Interviewer: The target is a protein of the polyketide cyclase / dehydrase and lipid transport family from Pseudomonadota, possibly a single domain of it: MQSDYPETFEREMGCTVDEWLGWLPAAIGDHPWVRDGDAVRVNLGAGTLTLEWRPLPPRQIALIRLPRLWVRFAFAGVDADMRRRFMRRFDLYMQRGGG

The starting binder is an antibody Fv: VH: QVQLVQSGAEVKKTGSSVKVSCKASGYPIEELPIHWVRQAPGQALEWMGHFLPGLDEIKYNDKFKGRVTLTVDRSMSTAYMELSSLRSEDTAMYYCKTERGLIEYWGQGTMVTVSS VL: DIVMTQSPDSLAVSLGERATINCKSSQSLLHSQTQIHNLTWYQQKPGQPPKLLIYWASKRASGVPDRFSGSGSGTDFTLTISSLQAEDVAVYYCQNNNGLTWTFGQGTKVEIK

Computed backbone of the complex, before any changes:
């Protein structure tokens, strides 16, 4: 489990946009947020988190296409402890059983 | 593979308590949520609450708040649901459940019968 | 709290015929930001825990036969079994599942005529 998060970082996720969107509300929880195209802004009190995503070309393994999604996290005005608490909860709701 | 195995059937008197166990195997118990759902005979499913052990976060259905206690023993890889002040209407099959992504894993169920 | 109401309470259908189950929620299940409906369908056979059939109103779970389909939007949803098989005798539940809390419909029992 990651214990520190920089203000800005990127990930590649193994999911479709529909899967990402399906899990996203619960992963954000009770924080207010709005969507603008392929991005959301989350209100974290005095600060914000912007999430941006775009699909990447899928990985083809034999007859199976594995989805890939690039995601950027950008915190503004959010201290390290709050970034850590948010991301810990976010990842548990977003991940498919810890993986 | 992920598996949930629940404790055996219970017969209890009104006013007492029951504690149902749910042993998780195939994964570290803190990685996934544990939900509790019950079903009275011939009735609909009813969500009782969930516990997210990795965060020590518990959420209860308000209907049961005050009578239900959810706990996890990480060393035994076991989740528990304790229901106090039992009534005859608490007679039901009690299930624990977890999920990894869109794949769900259910315990086999524990029948709790409450009689006076 | 969101109330989930199913109709009918029971349904008898001949083998190979279409079964249609309706579910109505007291509030819209559409998430305005994602355009995803938080509507799930479960199948429960006697003596077994529920089995996930449909999520997000219309997506089939892994291993669920093509004869099962979900449709609908807002507050009105439908589970359709296009050609009923003997193994489809079960009780079907709709569920509001927003990832945080859950509410279930009362169930619809499907039987062979």
């Amino acid at each position: 489990m990651q214990s520190d998060y920089p203000e800005t970082f990127e990930r590649e996720m193994g999911c479709t946009v529909d899967e990402w969107l399906g899990w996203l509300p619960a992963a954000i929880g009770d924080h207010p947020w709005v969507r603008d195209g392929d991005a959301v802004r989350v209100n974290l009190g005095a600060g914000t988190l912007t999430l941006e995503w775009r699909p990447l070309p899928p990985r083809q393994i034999a007859l199976i296409r594995l989805p890939r999604l690039w995601v950027r996290f950008a915190f503004a005005g959010v201290d390290a402890d709050m970034r850590r608490r948010f991301m810990r909860r976010f990842d548990l709701y977003m991940q498919r059983g810890g993986g | 593979q992920v598996q949930l195995v629940q404790s055996g059937a219970e017969v209890k008197k009104t006013g007492s308590s029951v504690k149902v166990s749910c042993k998780a195997s195939g994964y570290p118990i803190e990685e996934l949520p544990i939900h509790w759902v019950r079903q009275a005979p011939g009735q609909a499913l009813e969500w009782m609450g969930h516990f997210l052990p990795g965060l020590d976060e518990i959420k209860y259905n308000d209907k049961f708040k005050g009578r239900v206690t959810l706990t996890v023993d990480r060393s035994m890889s076991t989740a528990y649901m304790e229901l106090s002040s039992l009534r005859s209407e608490d007679t039901a099959m009690y299930y624990c459940k977890t999920e990894r992504g869109l794949i769900e894993y259910w315990g086999q169920g524990t029948m709790v019968t409450v009689s006076s | 709290d969101i109330v989930m109401t199913q109709s009918p309470d029971s349904l008898a259908v001949s083998l190979g015929e279409r079964a249609t189950i309706n579910c109505k929620s007291s509030q819209s299940l559409l998430h305005s930001q994602t355009q995803i409906h938080n509507l799930t369908w479960y199948q429960q056979k006697p003596g077994q825990p529920p089995k996930l059939l449909i999520y997000w109103a219309s997506k089939r779970a892994s291993g669920v036969p093509d004869r099962f389909s979900g449709s609908g939007s807002g507050t009105d949803f439908t589970l359709t079994i296009s050609s009923l098989q003997a193994e489809d005798v079960a009780v079907y539940y709709c569920q509001n599942n927003n990832g945080l809390t859950w509410t279930f419909g009362q169930g619809t029992k499907v039987e062979i005529k």

Where does it sit on the target?

Designer: Across two helical stretches, around target residues 18–25 and 88–96, with a strand and the glycine tail alongside. H: and L: mark the antibody's heavy and light chains, each numbered sequentially rather than by an antibody scheme. CDR-L1 lies against target L21, P25 and the W33–R35 strand, while CDR-L2 covers target D18, E19, G22 and W23. CDR-H2 meets target R88, R89, L92 and Y93. Structures and outcomes alike are computed rather than measured, with each effect reflecting how a predicted interface is rated.

Interviewer: What does L:Q33N do in CDR-L1?

Designer: It is predicted to be harmless. The glutamine rests along target W33, V34 and R35 and hydrogen bonds with R35. Asparagine offers the same amide on a shorter stem, keeps those contacts and also bonds to the backbone of target W33. Either amide seems to suit this strand, and the starting design remains the current lead.

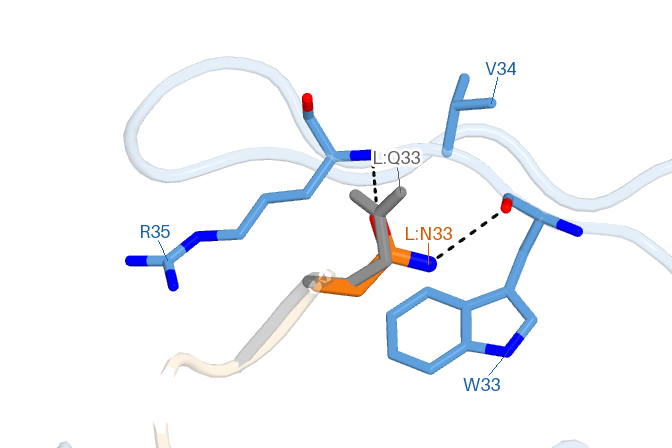
L:Q33N beside target W33, V34 and R35, with the old side chain in gray, the new one in orange and target residues in blue. In every panel, a dashed line is a polar contact in that particular model; a bond that most other predictions lack is treated as absent in the text.

Interviewer: And H:L32F, in CDR-H1?

Designer: That mutant is predicted to bind worse. Neither leucine nor phenylalanine touches the target consistently, so the contacts don't explain it. The larger ring may disturb the loop's own packing.

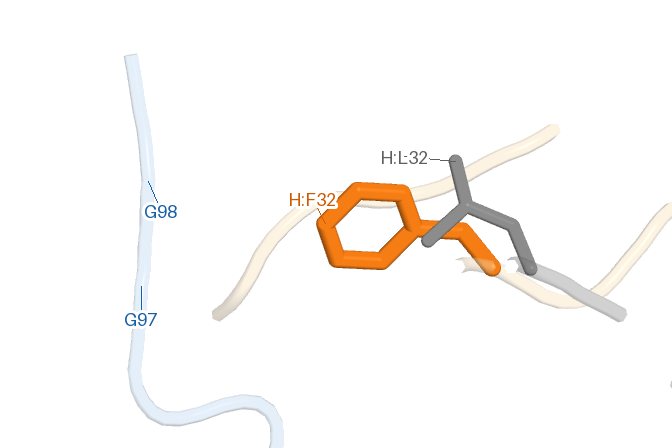
H:L32F, shown with target G97 and G98.

Interviewer: What about its neighbour, with H:E31Q?

Designer: Predicted affinity is about the same. Glutamate only grazes target L92, and so does glutamine. The negative charge apparently contributes little in this pose, and the substitution is not kept.

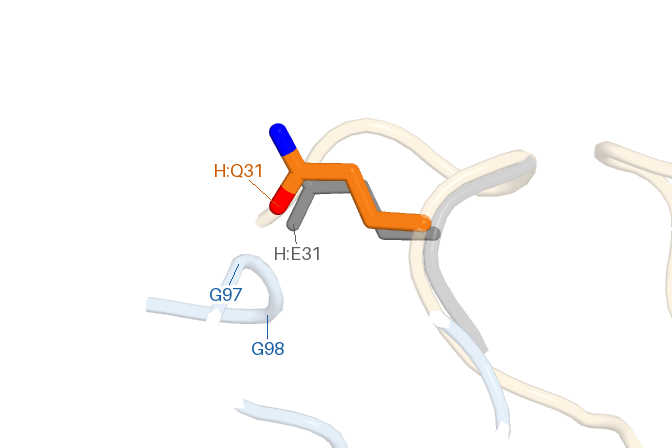
H:E31Q, shown with target G97 and G98.

Interviewer: How does H:L32E fare?

Designer: It is expected to be a much weaker binder, again with no stable target contact before or after. Since both an aromatic ring and a charge do poorly here, I infer that leucine's size and hydrophobicity help support CDR-H1.

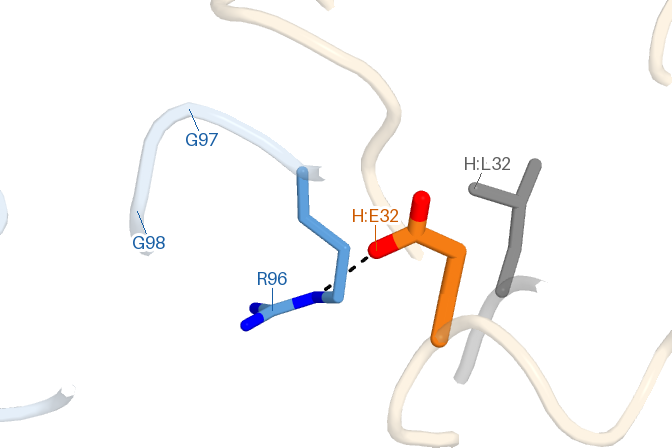
H:L32E, shown with target R96, G97 and G98.

Interviewer: In CDR-H2, what happens with H:G54N?

Designer: Predicted affinity is lower. The glycine backbone hydrogen bonds to target R88, whereas asparagine loses that bond and only brushes target M1 and L92. Glycine allows backbone shapes and close approaches that are difficult for other residues, and the bond may depend on that freedom.

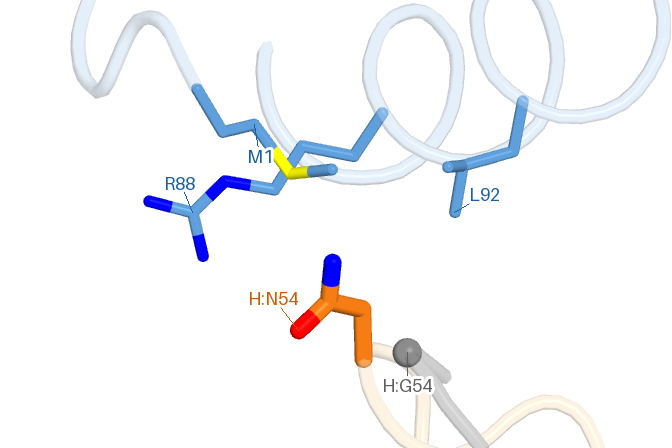
H:G54N, shown with target M1, R88 and L92.

Interviewer: Back in CDR-L1, what about L:T34E?

Designer: It is predicted to be very harmful. Threonine sits against target L21 and P25, both nonpolar. The mutant has no reliably predicted binding arrangement, so I can't describe its new contacts. A plausible cause is the cost of stripping water from a carboxylate beside that hydrophobic patch.

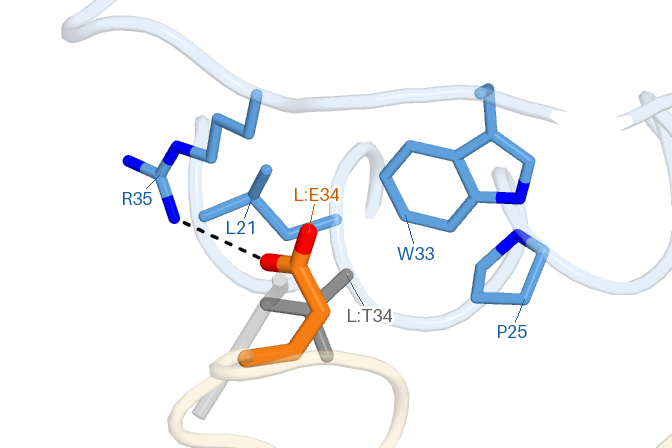
L:T34E, shown with target L21, P25, W33 and R35.

Interviewer: And L:G99S, in CDR-L3?

Designer: It is expected to leave affinity essentially unchanged. Glycine lightly touches target A26 and Y93, while serine settles more firmly against A26. There seems to be room for a small side chain but little reward for it, so the starting design is still the current lead.

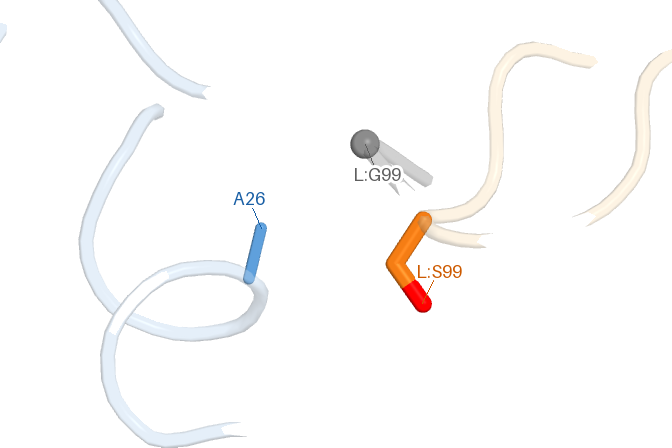
L:G99S, shown with target A26.

Interviewer: What does H:L52F do in CDR-H2?

Designer: It is expected to enhance affinity. Leucine contacts target Y93, and phenylalanine spans both L92 and Y93. Its broad ring probably covers this hydrophobic part of the helix more fully. The neighbours adjust too: H:L55 trades its contact with target R88 for one with Y93, and H:L32 now reaches target R96. This mutant becomes the current lead.

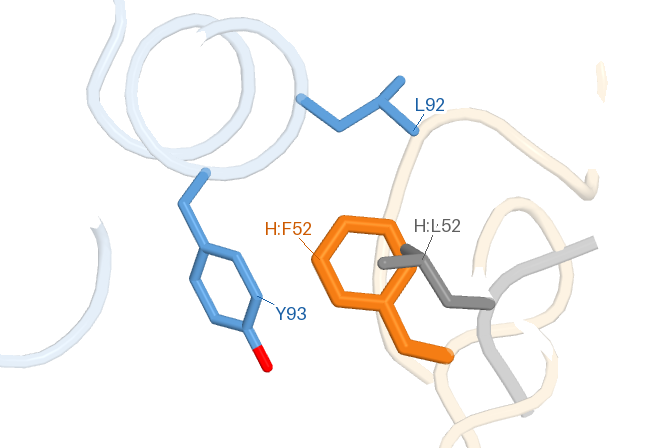
H:L52F, shown with target L92 and Y93.

Interviewer: On that background, how does L:T34M fare?

Designer: It is predicted to bind worse. Methionine keeps threonine's contacts with target L21 and P25 and adds L24 and W33, so touching more of the target is no guarantee of improvement. Taken with the glutamate result, this suggests that the position suits a compact side chain better than a long, flexible one. Threonine stays.

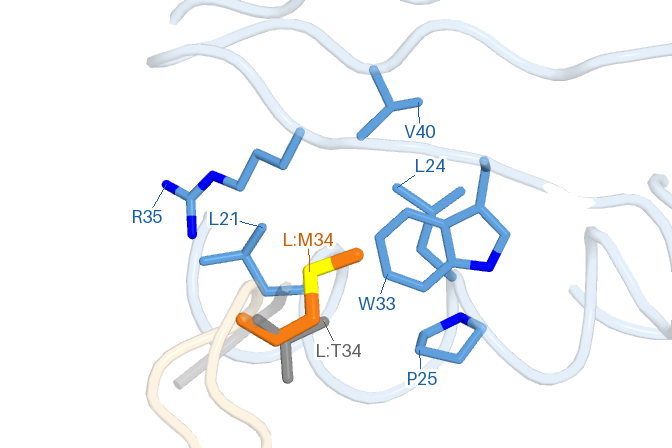
L:T34M, shown with target L21, L24, P25, W33, R35 and V40.

Interviewer: What about H:P33L, in CDR-H1?

Designer: Predicted affinity is higher. Proline lies against target R96, and leucine keeps that contact while extending to Y93. H:F52 also gains a contact with target R96 as H:L32 gives one up. Leucine likely fills out the nonpolar cluster around the tyrosine ring and the arginine's hydrocarbon stem, although releasing proline's backbone constraint could matter too. The current lead is now H:P33L+H:L52F.

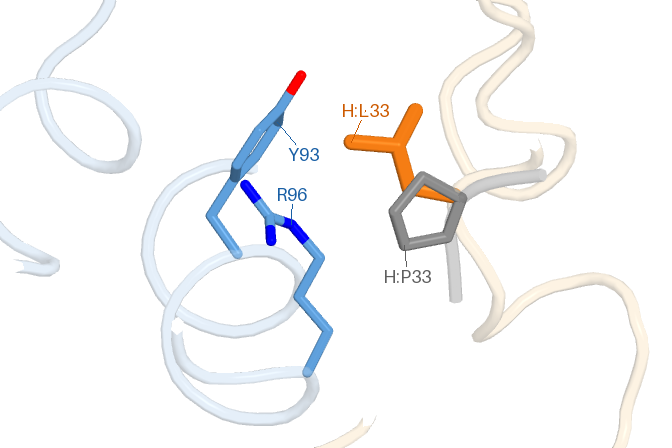
H:P33L, shown with target Y93 and R96.

Interviewer: Turning to CDR-H3, what happens with H:G101S?

Designer: It is predicted to be harmless, with no clear gain. Both glycine and serine make a main-chain hydrogen bond with the backbone of target R96. That bond needs no side chain, and serine appears small enough to leave it alone. The current lead keeps glycine.

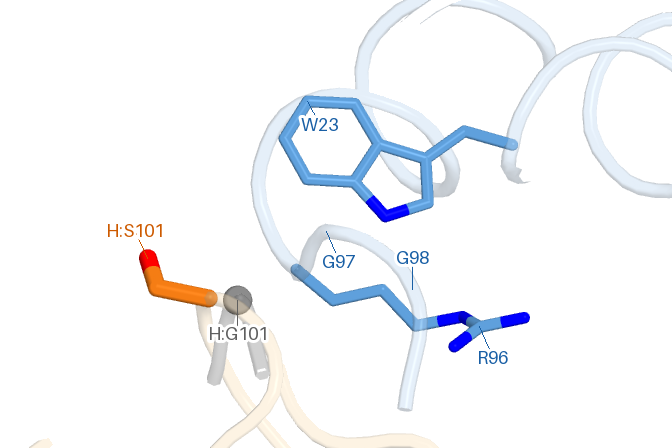
H:G101S, shown with target W23, R96, G97 and G98.

Interviewer: And L:W56T, in CDR-L2?

Designer: That is expected to reduce affinity sharply. Tryptophan lies across target D18, E19 and G22, whereas threonine makes no lasting contact. A glycine in a helix leaves a shallow surface that a flat ring can cover, and threonine is probably too short to reach it. L:I36 picks up a contact with target G22, but that evidently doesn't compensate.

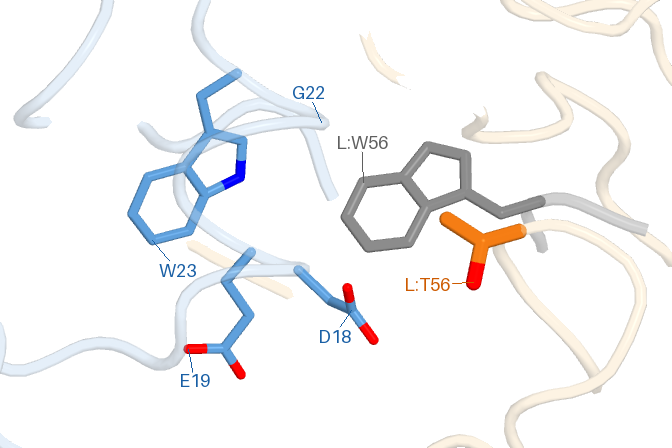
L:W56T, shown with target D18, E19, G22 and W23.

Interviewer: How does H:G54P compare with the current lead?

Designer: It is predicted to bind far worse. Proline rests against target L92, but the backbone hydrogen bond to target R88 disappears, as it does with asparagine. Proline's ring restricts the backbone severely, which fits the idea that this part of CDR-H2 relies on a shape available to glycine.

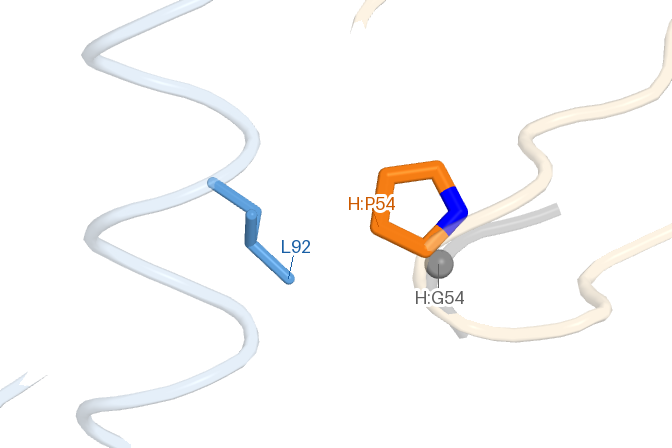
H:G54P, shown with target L92.

Interviewer: In the same loop, what does H:E57Q do?

Designer: Predicted affinity is much lower. Glutamate forms a salt bridge with target R89, and it both touches and hydrogen bonds to target Y93. Glutamine is similar in size but neutral, and only skims R89. The antibody shifts on the target: H:L33 loses target R96, and H:F52 loses target Y93 and R96. A new salt bridge from H:E31 to target R88 and a contact from H:L55 to target R85 don't make up for that. The charge at H:E57 seems to hold the surrounding packing in register.

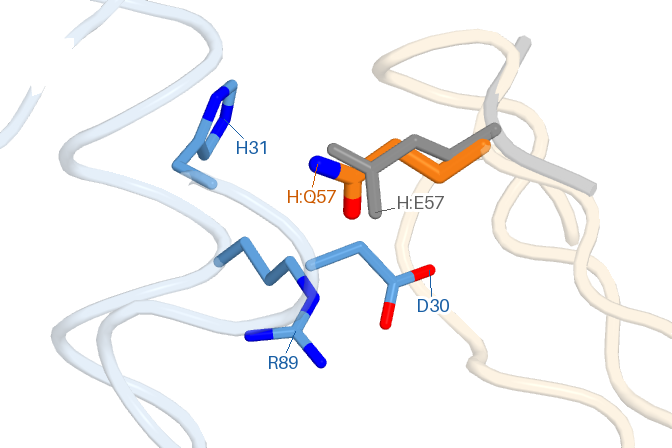
H:E57Q, with the old binder laid onto the new pose, shown with target D30, H31 and R89.

Interviewer: What about H:G101Y?

Designer: This mutant is expected to be a far weaker binder. Tyrosine lies against target Q95, G98 and G99, but the backbone bond to target R96 is gone. H:F52 also loses target Y93 and R96, and H:L55 loses target L92. In exchange, H:E30 and H:E31 engage target R88, and H:L33 meets target L92. Since serine is tolerated, bulk is the likely problem, with the ring forcing the heavy chain into a poorer set of contacts.

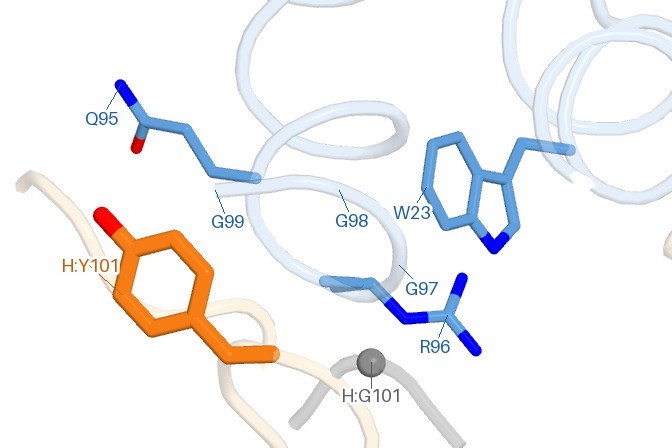
H:G101Y, shown with target W23, Q95, R96, G97, G98 and G99.

Interviewer: And next door in CDR-H3, H:L102F?

Designer: It is predicted to bind about as well as the current lead. Leucine contacts target W23, and phenylalanine keeps that contact while also reaching E19. Either hydrophobic side chain appears adequate against the tryptophan, so leucine stays.

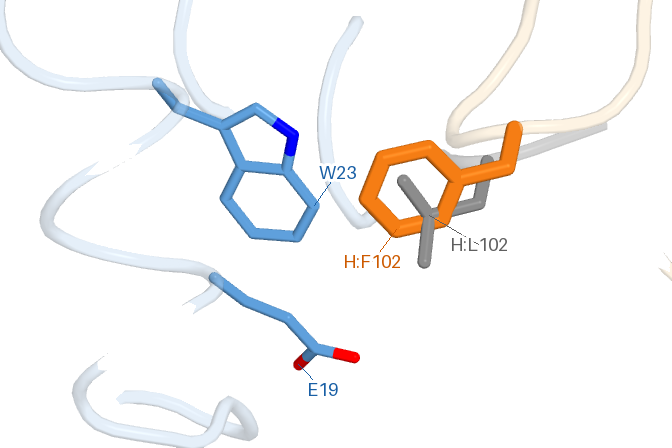
H:L102F, shown with target E19 and W23.

Interviewer: Which design comes out best overall?

Designer: H:P33L+H:L52F, which has a confidently modelled interface and is predicted to bind far better than the starting antibody. Its sequence is: VH: QVQLVQSGAEVKKTGSSVKVSCKASGYPIEELLIHWVRQAPGQALEWMGHFFPGLDEIKYNDKFKGRVTLTVDRSMSTAYMELSSLRSEDTAMYYCKTERGLIEYWGQGTMVTVSS VL: DIVMTQSPDSLAVSLGERATINCKSSQSLLHSQTQIHNLTWYQQKPGQPPKLLIYWASKRASGVPDRFSGSGSGTDFTLTISSLQAEDVAVYYCQNNNGLTWTFGQGTKVEIK

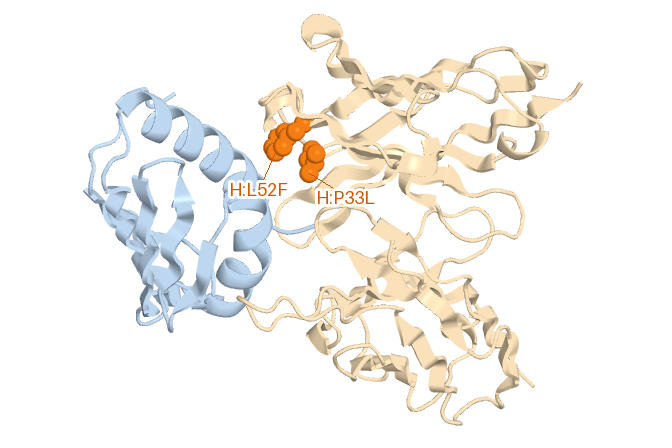
The whole final complex, with the target in pale blue, the binder in pale orange and the side chains changed by H:P33L+H:L52F as orange spheres.

Interviewer: So what does this target want from a binder?

Designer: The predictions favor hydrophobic coverage of target L92, Y93 and R96, supplied by an aromatic ring at H:F52 with H:L33 and H:L55 alongside. They also favor a negative charge at H:E57, facing target R89. The modelled salt bridges from H:E99 to target R96 and from L:K59 to target D18 follow the same charge matching, though no substitution tests them.

On the light chain, they favor a broad ring at L:W56 over target G22, a compact side chain at L:T34 against target L21 and P25, and an amide of either length at L:Q33 along the strand. Where the antibody's backbone makes the hydrogen bond, they favor small residues: glycine at H:G54, and glycine or serine at H:G101.

The changes they disfavor are adding bulk at those glycines, neutralizing H:E57, shrinking L:W56, lengthening L:T34, and putting a ring or an acid at H:L32, even though it makes no steady target contact in the final design.